# A nanobody against a Streptomyces DUF6415 protein

The target was a DUF6415 family natural product biosynthesis protein from Streptomyces, possibly a single domain of it. Its site was a mostly helical surface with a hydrophobic middle and arginines along one side. All structures and outcomes here came from structure prediction, and real binding may differ.

Target sequence: MRATTRRLLLADAEPPSPQDLETLTLRLRGYMMLAIPVVETAALSWPKDDVPRACALACIGEARMRLRLEPRNGTLPAGIRHAQRLARSVNALCDHYQTVGCEHR

Starting nanobody: QVQLQESGGGLVQAGGSLRLSCAASGSVFSIDAGGWYRQAPGKEREFVAAIFDFLPPGYADSVKGRFTISRDNAKNTVYLQMNSLKPEDTAVYYCAVFAASGTYPLYWGQGTQVTVSS

The predicted pose of the binder on its target:
């Protein structure tokens, strides 16, 4: 998964073809659907005033909203921007899980 | 196209163990991630466990320490070892798989019944 997010987010990354963009978008969405409940369960094990918990839950809320959105104009640049937002959510979910999923922090 | 076959469910006494299997076949290059979900009668489907390529496995609080998720990529199979089973674990268990070779985001199994009697 990190290779997929790097493909989209590196400053000098080559733009994906329309077919590659479709595949990358489906992979990002699939991973988010699996990761969200894992991160949420881990976050909710912490006290309600825990700052890392609040940050993880905010990330999950944003990720859920992004899963419901689709680019409506159908242009390649708009599709790339949407996929980049999904990739940022995947990276953030992974980073938050390293924080809230660690029992010895 | 990917097909999932779930197995290992059944009837067990409280305190017993079961091992669920979810074998992926068809156009499968590898399993990047897998998970187990369950649905009891009259309740919403809930997360049980998930396993990933590069993240540690995650568990619902209700099953931590009793259930273990694992996978065998040589067999394209995800497992759920369920120990110290309780009547509250009674549900239909569904596997979900994110396959590397598929164009689909997530594949779901048909479900397997687990019944824990007191």
């Amino acid at each position: 998964m990190r290779a997929t997010t790097r493909r989209l987010l590196l400053a000098d990354a080559e733009p994906p073809s329309p077919q590659d963009l479709e595949t990358l978008t489906l992979r990002l969405r699939g991973y988010m659907m699996l990761a969200i409940p894992v991160v949420e369960t881990a976050a909710l094990s912490w006290p309600k005033d825990d700052v890392p918990r609040a940050c993880a839950l905010a990330c999950i809320g944003e990720a859920r909203m992004r899963l419901r959105l689709e680019p409506r104009n159908g242009t390649l640049p708009a599709g790339i921007r949407h996929a980049q937002r999904l990739a940022r959510s995947v990276n953030a979910l992974c980073d938050h899980y390293q924080t809230v999923g660690c029992e010895h922090r | 196209q990917v097909q999932l076959q779930e197995s290992g469910g059944g009837l067990v006494q409280a305190g017993g163990s079961l091992r669920l299997s979810c074998a992926a076949s068809g156009s499968v290059f590898s399993i990047d991630a897998g998970g187990w979900y369950r649905q009891a009668p009259g309740k919403e489907r809930e997360f049980v466990a998930a396993i990933f390529d590069f993240l540690p496995p995650g568990y619902a609080d209700s099953v931590k320490g009793r259930f273990t998720i694992s996978r065998d990529n040589a067999k394209n199979t995800v497992y759920l070892q369920m120990n110290s089973l309780k009547p509250e674990d009674t549900a239909v268990y569904y596997c979900a798989v994110f396959a590397a070779s598929g164009t689909y985001p997530l594949y779901w199994g048909q479900g397997t019944q687990v019944t824990v009697s007191s």

Residues are numbered sequentially along each chain, without an antibody numbering scheme.

## CDR2 and the edge at target Arg27

The first design changed Phe52 to Ser and Pro56 to Asn in the binder's CDR2. Phe52 had covered target Tyr31, Leu34, Ala35 and Val38, while Pro56 rested on target Tyr97. Predicted affinity fell, and the starting nanobody remained the working design. No reliable pose emerged, perhaps because small polar side chains left these hydrophobic surfaces uncovered.

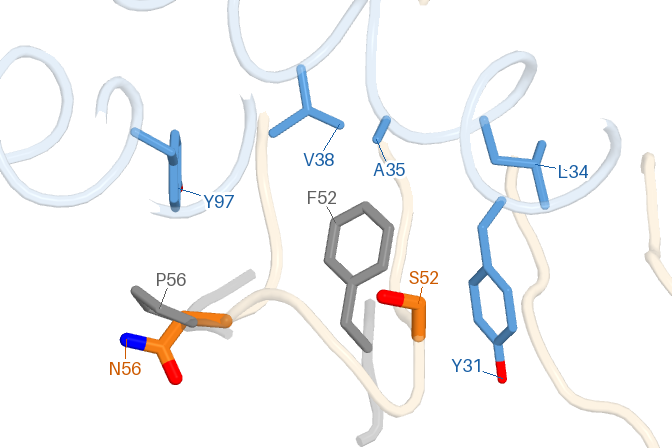
Phe52 to Ser and Pro56 to Asn near target Tyr31, Leu34, Ala35, Val38 and Tyr97, with old side chains gray, new ones orange and target residues blue. Throughout, dashed lines are the polar contacts of just the one model drawn; a bond that most other predictions lack is treated as absent in the text.

Next came Asp32 to Glu in CDR1 and Tyr104 to Gln in CDR3. Asp32 had formed a salt bridge with target Arg27; Tyr104 had no stable partner. The pair was computed to be highly favorable and entered the working design. Glu32 kept the bridge, Gln104 grazed target Leu26, and binder Pro105 gained target Arg29 and Met33. The longer acid may have let the nanobody settle better, though the changes were not separated.

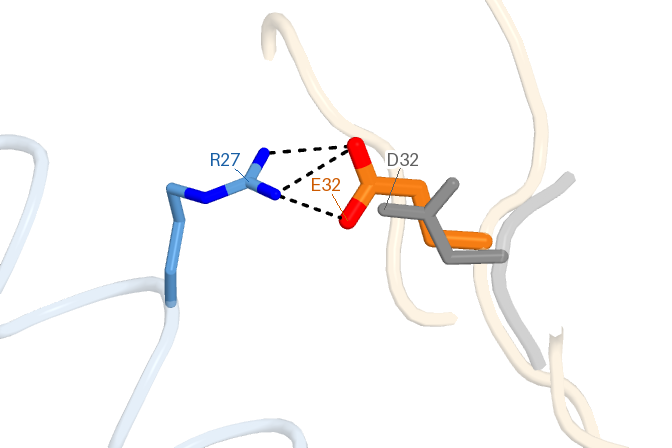
Asp32 to Glu beside target Arg27.

Pro56 to Arg was then combined with Ala100 to Tyr in CDR3. The proline had lain against target Tyr97, and the alanine had only brushed target Arg27. Predicted affinity rose, and both were kept. Arg56 hydrogen-bonded to the Tyr97 backbone, which proline cannot do as a donor, and Tyr100 lay against Arg27. Either contact could have contributed.

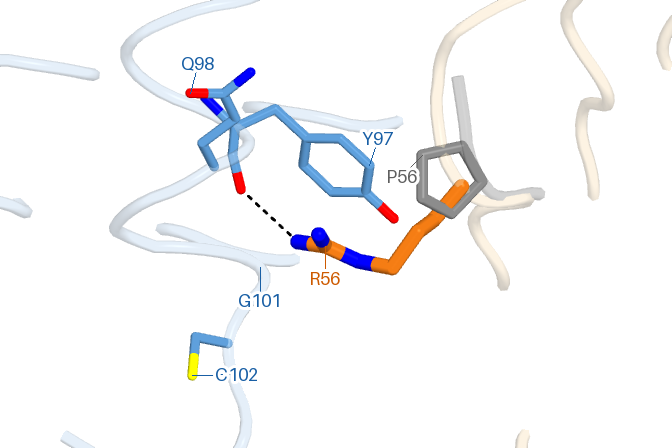
Pro56 to Arg near target Tyr97, Gln98, Gly101 and Cys102.

## CDR2 around target Val38

Another design changed Gly58 to His and Tyr59 to Arg. Gly58 had sat lightly against target Val38 and Tyr97, and Tyr59 against target Thr41. This was expected to hurt badly and was dropped. The complex could not be placed with confidence; a bulky histidine may not have fitted where glycine approached the target.

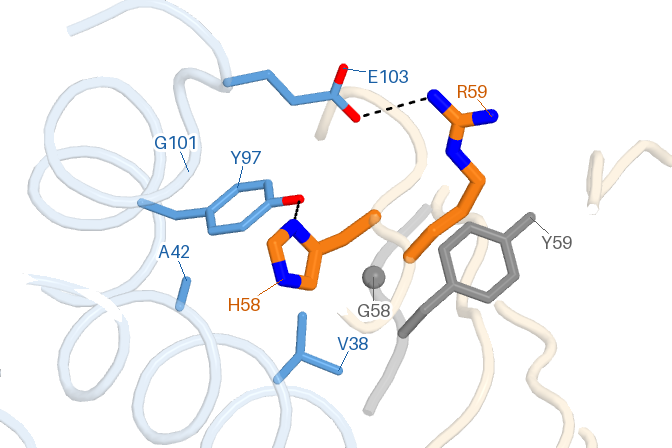
Gly58 to His and Tyr59 to Arg near target Val38, Ala42, Tyr97, Gly101 and Glu103.

Arg56 to Lys and Gly58 to Ala altered the residue bonded to the target's Tyr97 backbone and the same glycine near Val38. Predicted affinity dropped steeply, leaving the working design unchanged. Again no dependable pose was found. Even a methyl might crowd position 58, but lysine's different hydrogen bonding could also have been responsible.

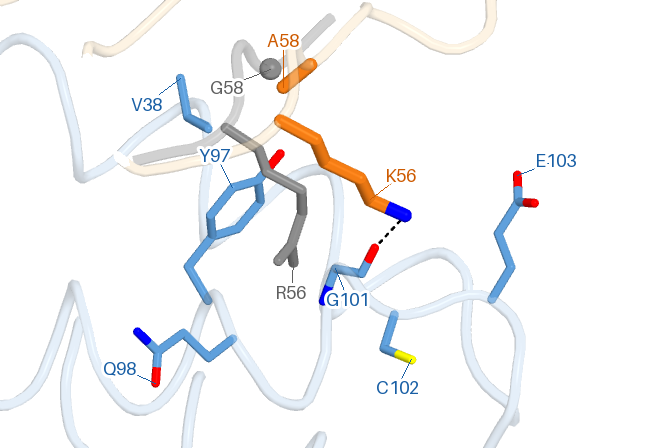
Arg56 to Lys and Gly58 to Ala near target Val38, Tyr97 and Gly101.

Phe52 to Tyr added a hydroxyl to the ring covering target Tyr31, Leu34, Ala35 and Val38. The change was predicted to be very harmful and was discarded. The pose became uncertain, plausibly because the hydroxyl had neither room nor a partner in this hydrophobic patch.

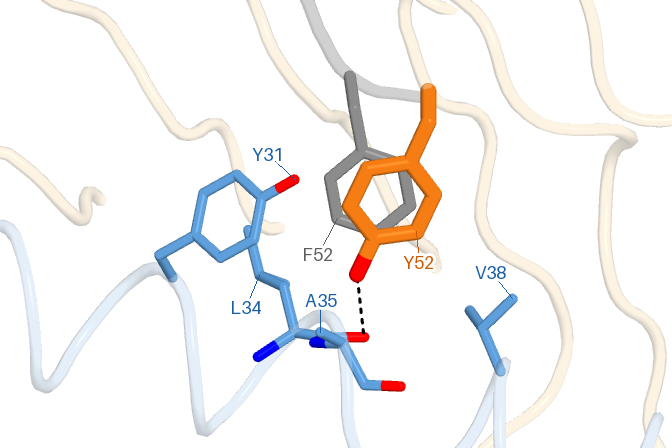
Phe52 to Tyr among target Tyr31, Leu34, Ala35 and Val38.

## CDR3 along the target's Leu26 helix

In CDR3, Tyr100 to Phe accompanied Pro105 to Met. Tyr100 had leaned on target Arg27, and Pro105 on target Leu26, Arg29 and Met33. The combination was computed to be strongly unfavorable and was not kept. Phe100 had no lasting contact, Met105 held only Leu26, and Arg56 lost its hydrogen bond. Proline's rigidity may have been holding the loop in place.

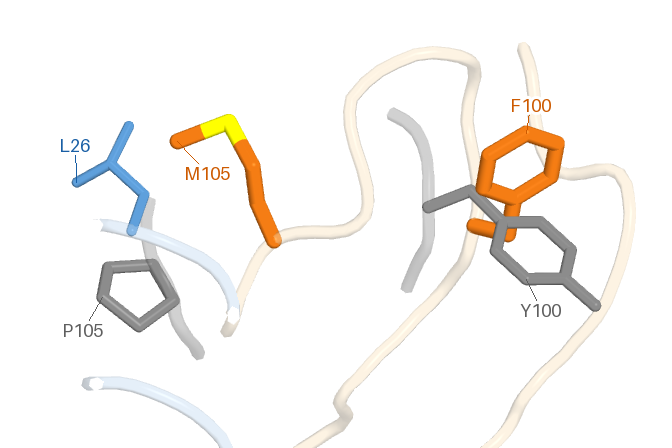
Pro105 to Met and Tyr100 to Phe, with target Leu26 and the old binder superimposed on the new pose.

Phe98 to Leu shrank a side chain that touched target Met1, Arg27, Gly30 and Tyr31. It was expected to help, and joined the working design. Leu98 kept all of these but Met1, while binder Leu55 lost target Tyr31. The contacts did not explain the gain, though leucine may have fitted more easily against the helix at Gly30.

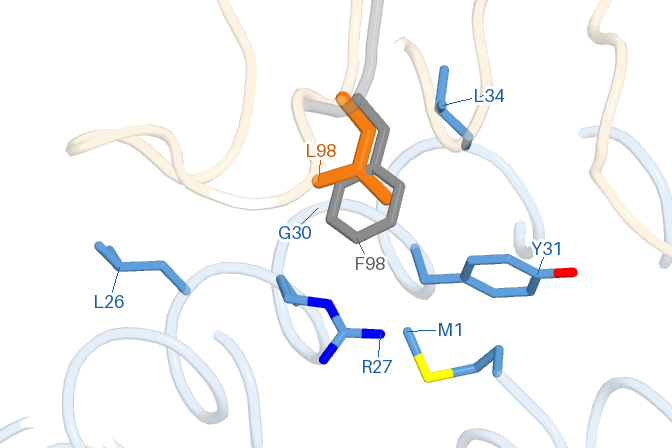
Phe98 to Leu near target Met1, Arg27, Gly30 and Tyr31.

Gln104, which just reached target Leu26, was changed to Ile. Predicted affinity held steady, so Gln104 stayed. Isoleucine made the same glancing contact, probably too peripheral for hydrophobicity to matter.

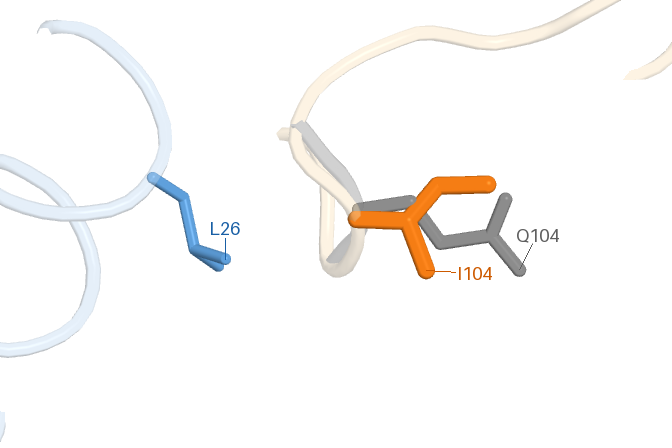
Gln104 to Ile beside target Leu26.

Tyr100 to Ala removed the ring lying on target Arg27. This was predicted to be harmless, without displacing the working design. Ala100 only skimmed target Thr23 and Arg27, suggesting that the ring added little and that Arg56 had supplied the earlier gain.

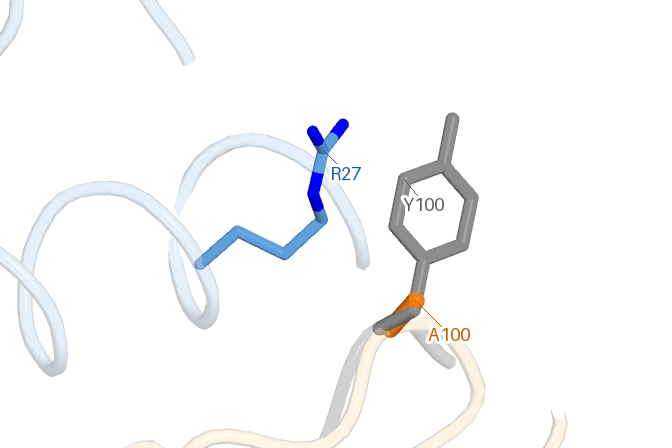
Tyr100 to Ala beside target Arg27.

## CDR1 and CDR2 around target Tyr31

Ala33 to Trp in CDR1 came with Phe54 to Ile in CDR2. Ala33 had grazed target Leu34; Phe54 had contacted target Met1, Arg2, Tyr31 and Cys94. Predicted affinity fell sharply, and neither was retained. Trp33 reached target Met1, Leu34 and Ala35, but Ile54 kept only Arg2. Binder Phe52 lost Tyr31 and Leu34, and binder Asp53 lost its hydrogen bond to Tyr31. The tryptophan may have displaced CDR2.

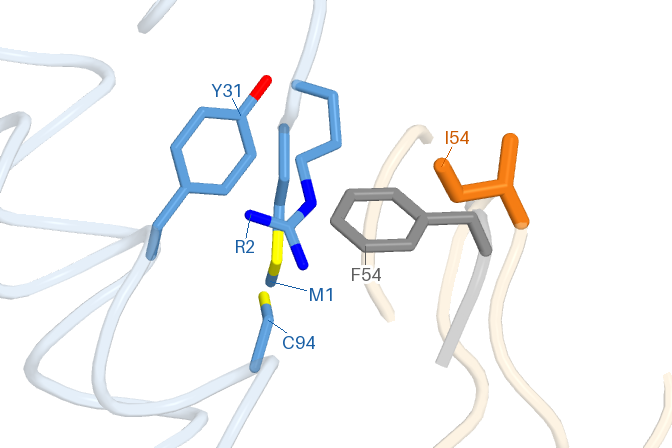
Phe54 to Ile near target Met1, Arg2, Tyr31 and Cys94.

Tyr59 to Ile replaced a residue in faint contact with target Thr41. The change was computed to be neutral and was left out. Ile59 touched Thr41 just as lightly, so the ring seemed dispensable.

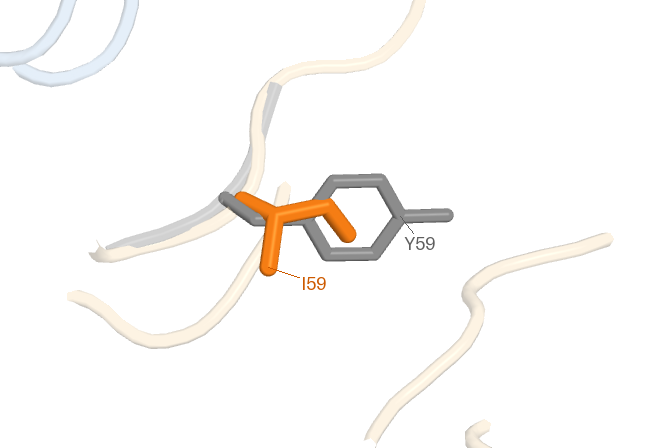
Tyr59 to Ile, with no target residue near enough to show.

Phe52 to Leu returned to the patch of target Tyr31, Leu34, Ala35 and Val38. Predicted affinity hardly moved, and Phe52 remained. Leu52 held all but Val38. Binder Asp53 traded its hydrogen bonds to target Met1 and Tyr31 for a backbone bond to Tyr31. Nonpolar character apparently mattered more than aromaticity at position 52.

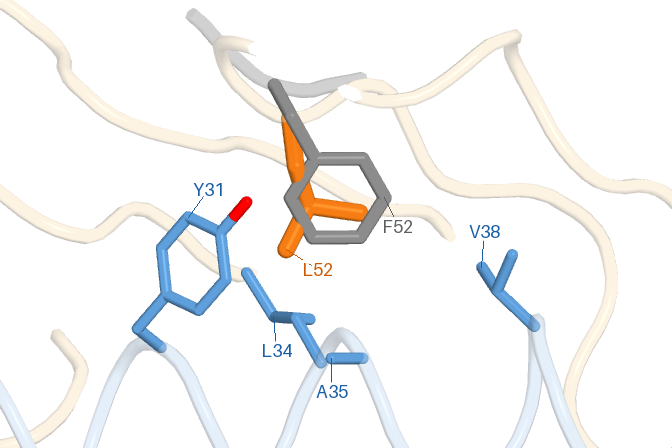
Phe52 to Leu among target Tyr31, Leu34, Ala35 and Val38.

Phe54 to Trp was paired with Arg56 to Thr. Phe54 had touched target Met1, Arg2, Tyr31 and Cys94, and Arg56 by now bonded to the target's Gly101 backbone. The pair was expected neither to help nor to hurt, and was set aside. Trp54 extended to target Val90 and Asn91 and made a backbone hydrogen bond to Tyr31, while Thr56 merely brushed Tyr97. A gain may have offset a loss.

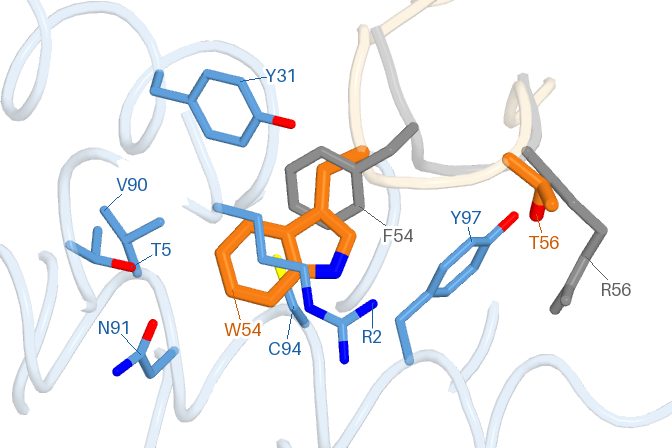
Phe54 to Trp and Arg56 to Thr near target Arg2, Tyr31, Val90, Asn91, Cys94 and Tyr97.

Phe52 to Leu reappeared with Asp53 to Asn. Phe52 had covered its usual patch, and Asp53 had hydrogen-bonded to target Tyr31 and the Met1 backbone. Both together were predicted to be harmless but were not adopted. Leu52 again missed Val38, and Asn53 bonded to Tyr31 through backbone. The result resembled Leu52 alone, so the charge seemed unnecessary in that setting.

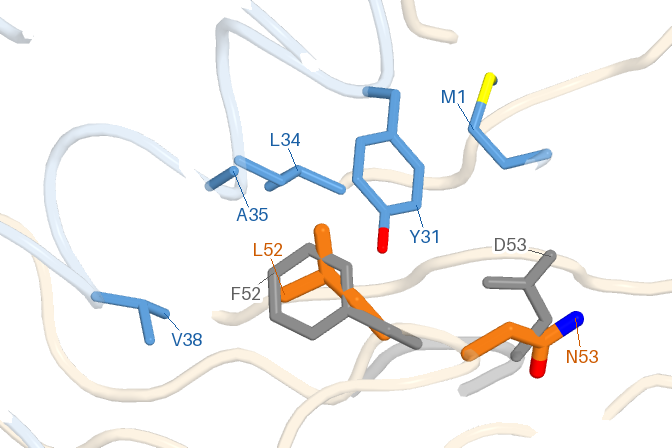
Phe52 to Leu and Asp53 to Asn near target Met1, Tyr31, Leu34, Ala35 and Val38.

Phe54 to Tyr put a hydroxyl on the ring beside target Met1, Arg2, Tyr31 and Cys94. Predicted affinity stayed level, as did the working design. Tyr54 kept Arg2 and Cys94 and hydrogen-bonded to target Gln98, perhaps compensating for the lost contacts.

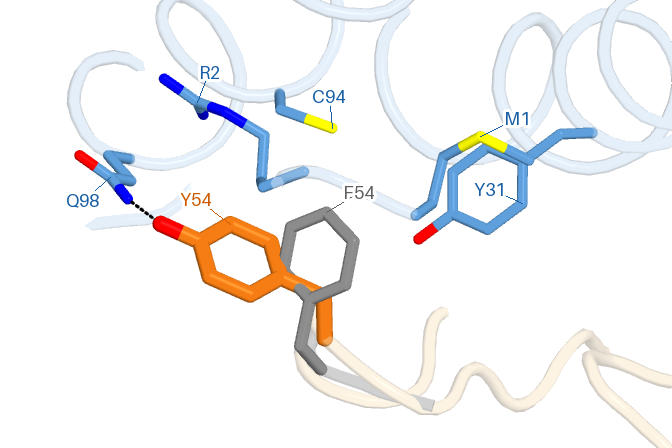
Phe54 to Tyr near target Met1, Arg2, Tyr31, Cys94 and Gln98.

Phe54 to Ile, alone this time, removed that same ring. It was computed to be neutral and was not carried forward. Ile54 retained target Met1, Arg2 and Cys94, pointing to Trp33 as the likely source of the earlier loss.

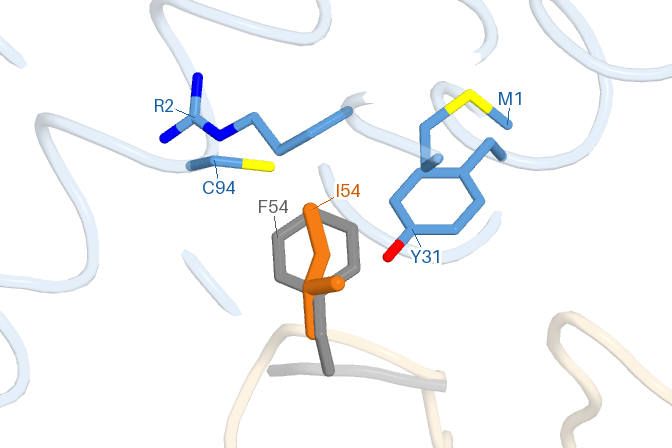
Phe54 to Ile near target Met1, Arg2, Tyr31 and Cys94.

## The rim of CDR3

Tyr100 to Ala and Gln104 to Tyr restored the starting residues where Tyr100 had rested on target Arg27 and Gln104 had grazed target Leu26. Predicted affinity was essentially unchanged, and the working design stood. Ala100 brushed target Thr23 and Arg27, and Tyr104 brushed Leu26. By inference, Glu32 had probably driven the large early gain.

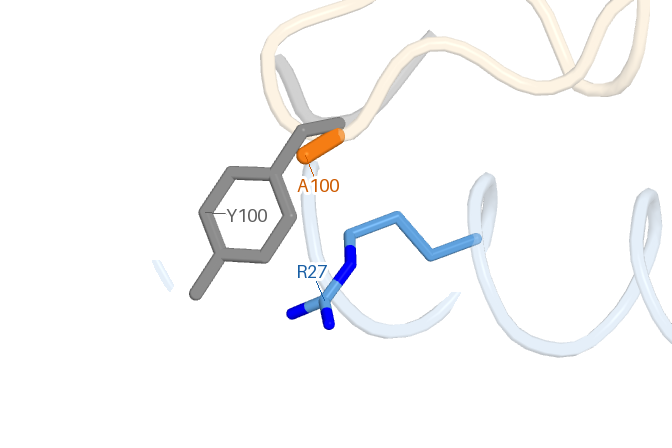
Tyr100 to Ala beside target Arg27.

## The interface as a whole

The best design carried Glu32, Arg56, Leu98, Tyr100 and Gln104. Its interface was confidently modelled, and its predicted affinity was far above the start.

Final nanobody: QVQLQESGGGLVQAGGSLRLSCAASGSVFSIEAGGWYRQAPGKEREFVAAIFDFLRPGYADSVKGRFTISRDNAKNTVYLQMNSLKPEDTAVYYCAVLAYSGTQPLYWGQGTQVTVSS

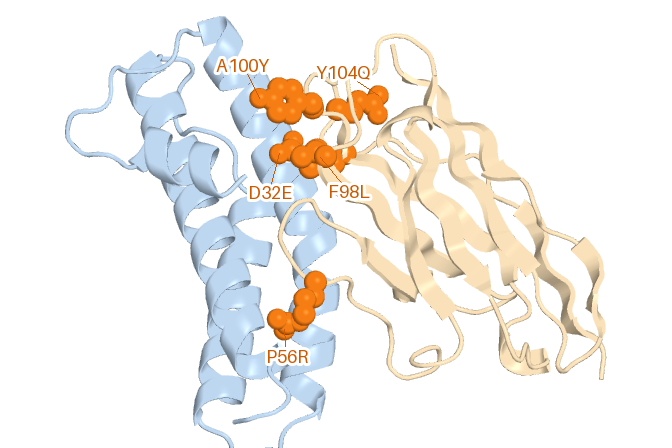
The final complex, with the target pale blue, the binder pale orange and side chains that differ from the start as orange spheres.

The predictions favored a nonpolar center: Phe or Leu at binder position 52 over target Tyr31, Leu34 and Ala35, and Leu rather than Phe at 98 against target Gly30. Binder Phe47, Leu55 and Leu106 added hydrophobic contacts but were never varied. At the edges, they favored an acid at 32, probably Glu, facing target Arg27, and probably Arg at 56 reaching the backbone around target Tyr97 and Gly101. Position 54 accepted several bulky side chains, while 59, 100 and 104 tolerated some exchange.

The predictions argued against Tyr at 52 and, by inference, Trp at 33. Gly58 and Pro105 looked best left alone, although their replacements were only seen alongside other changes.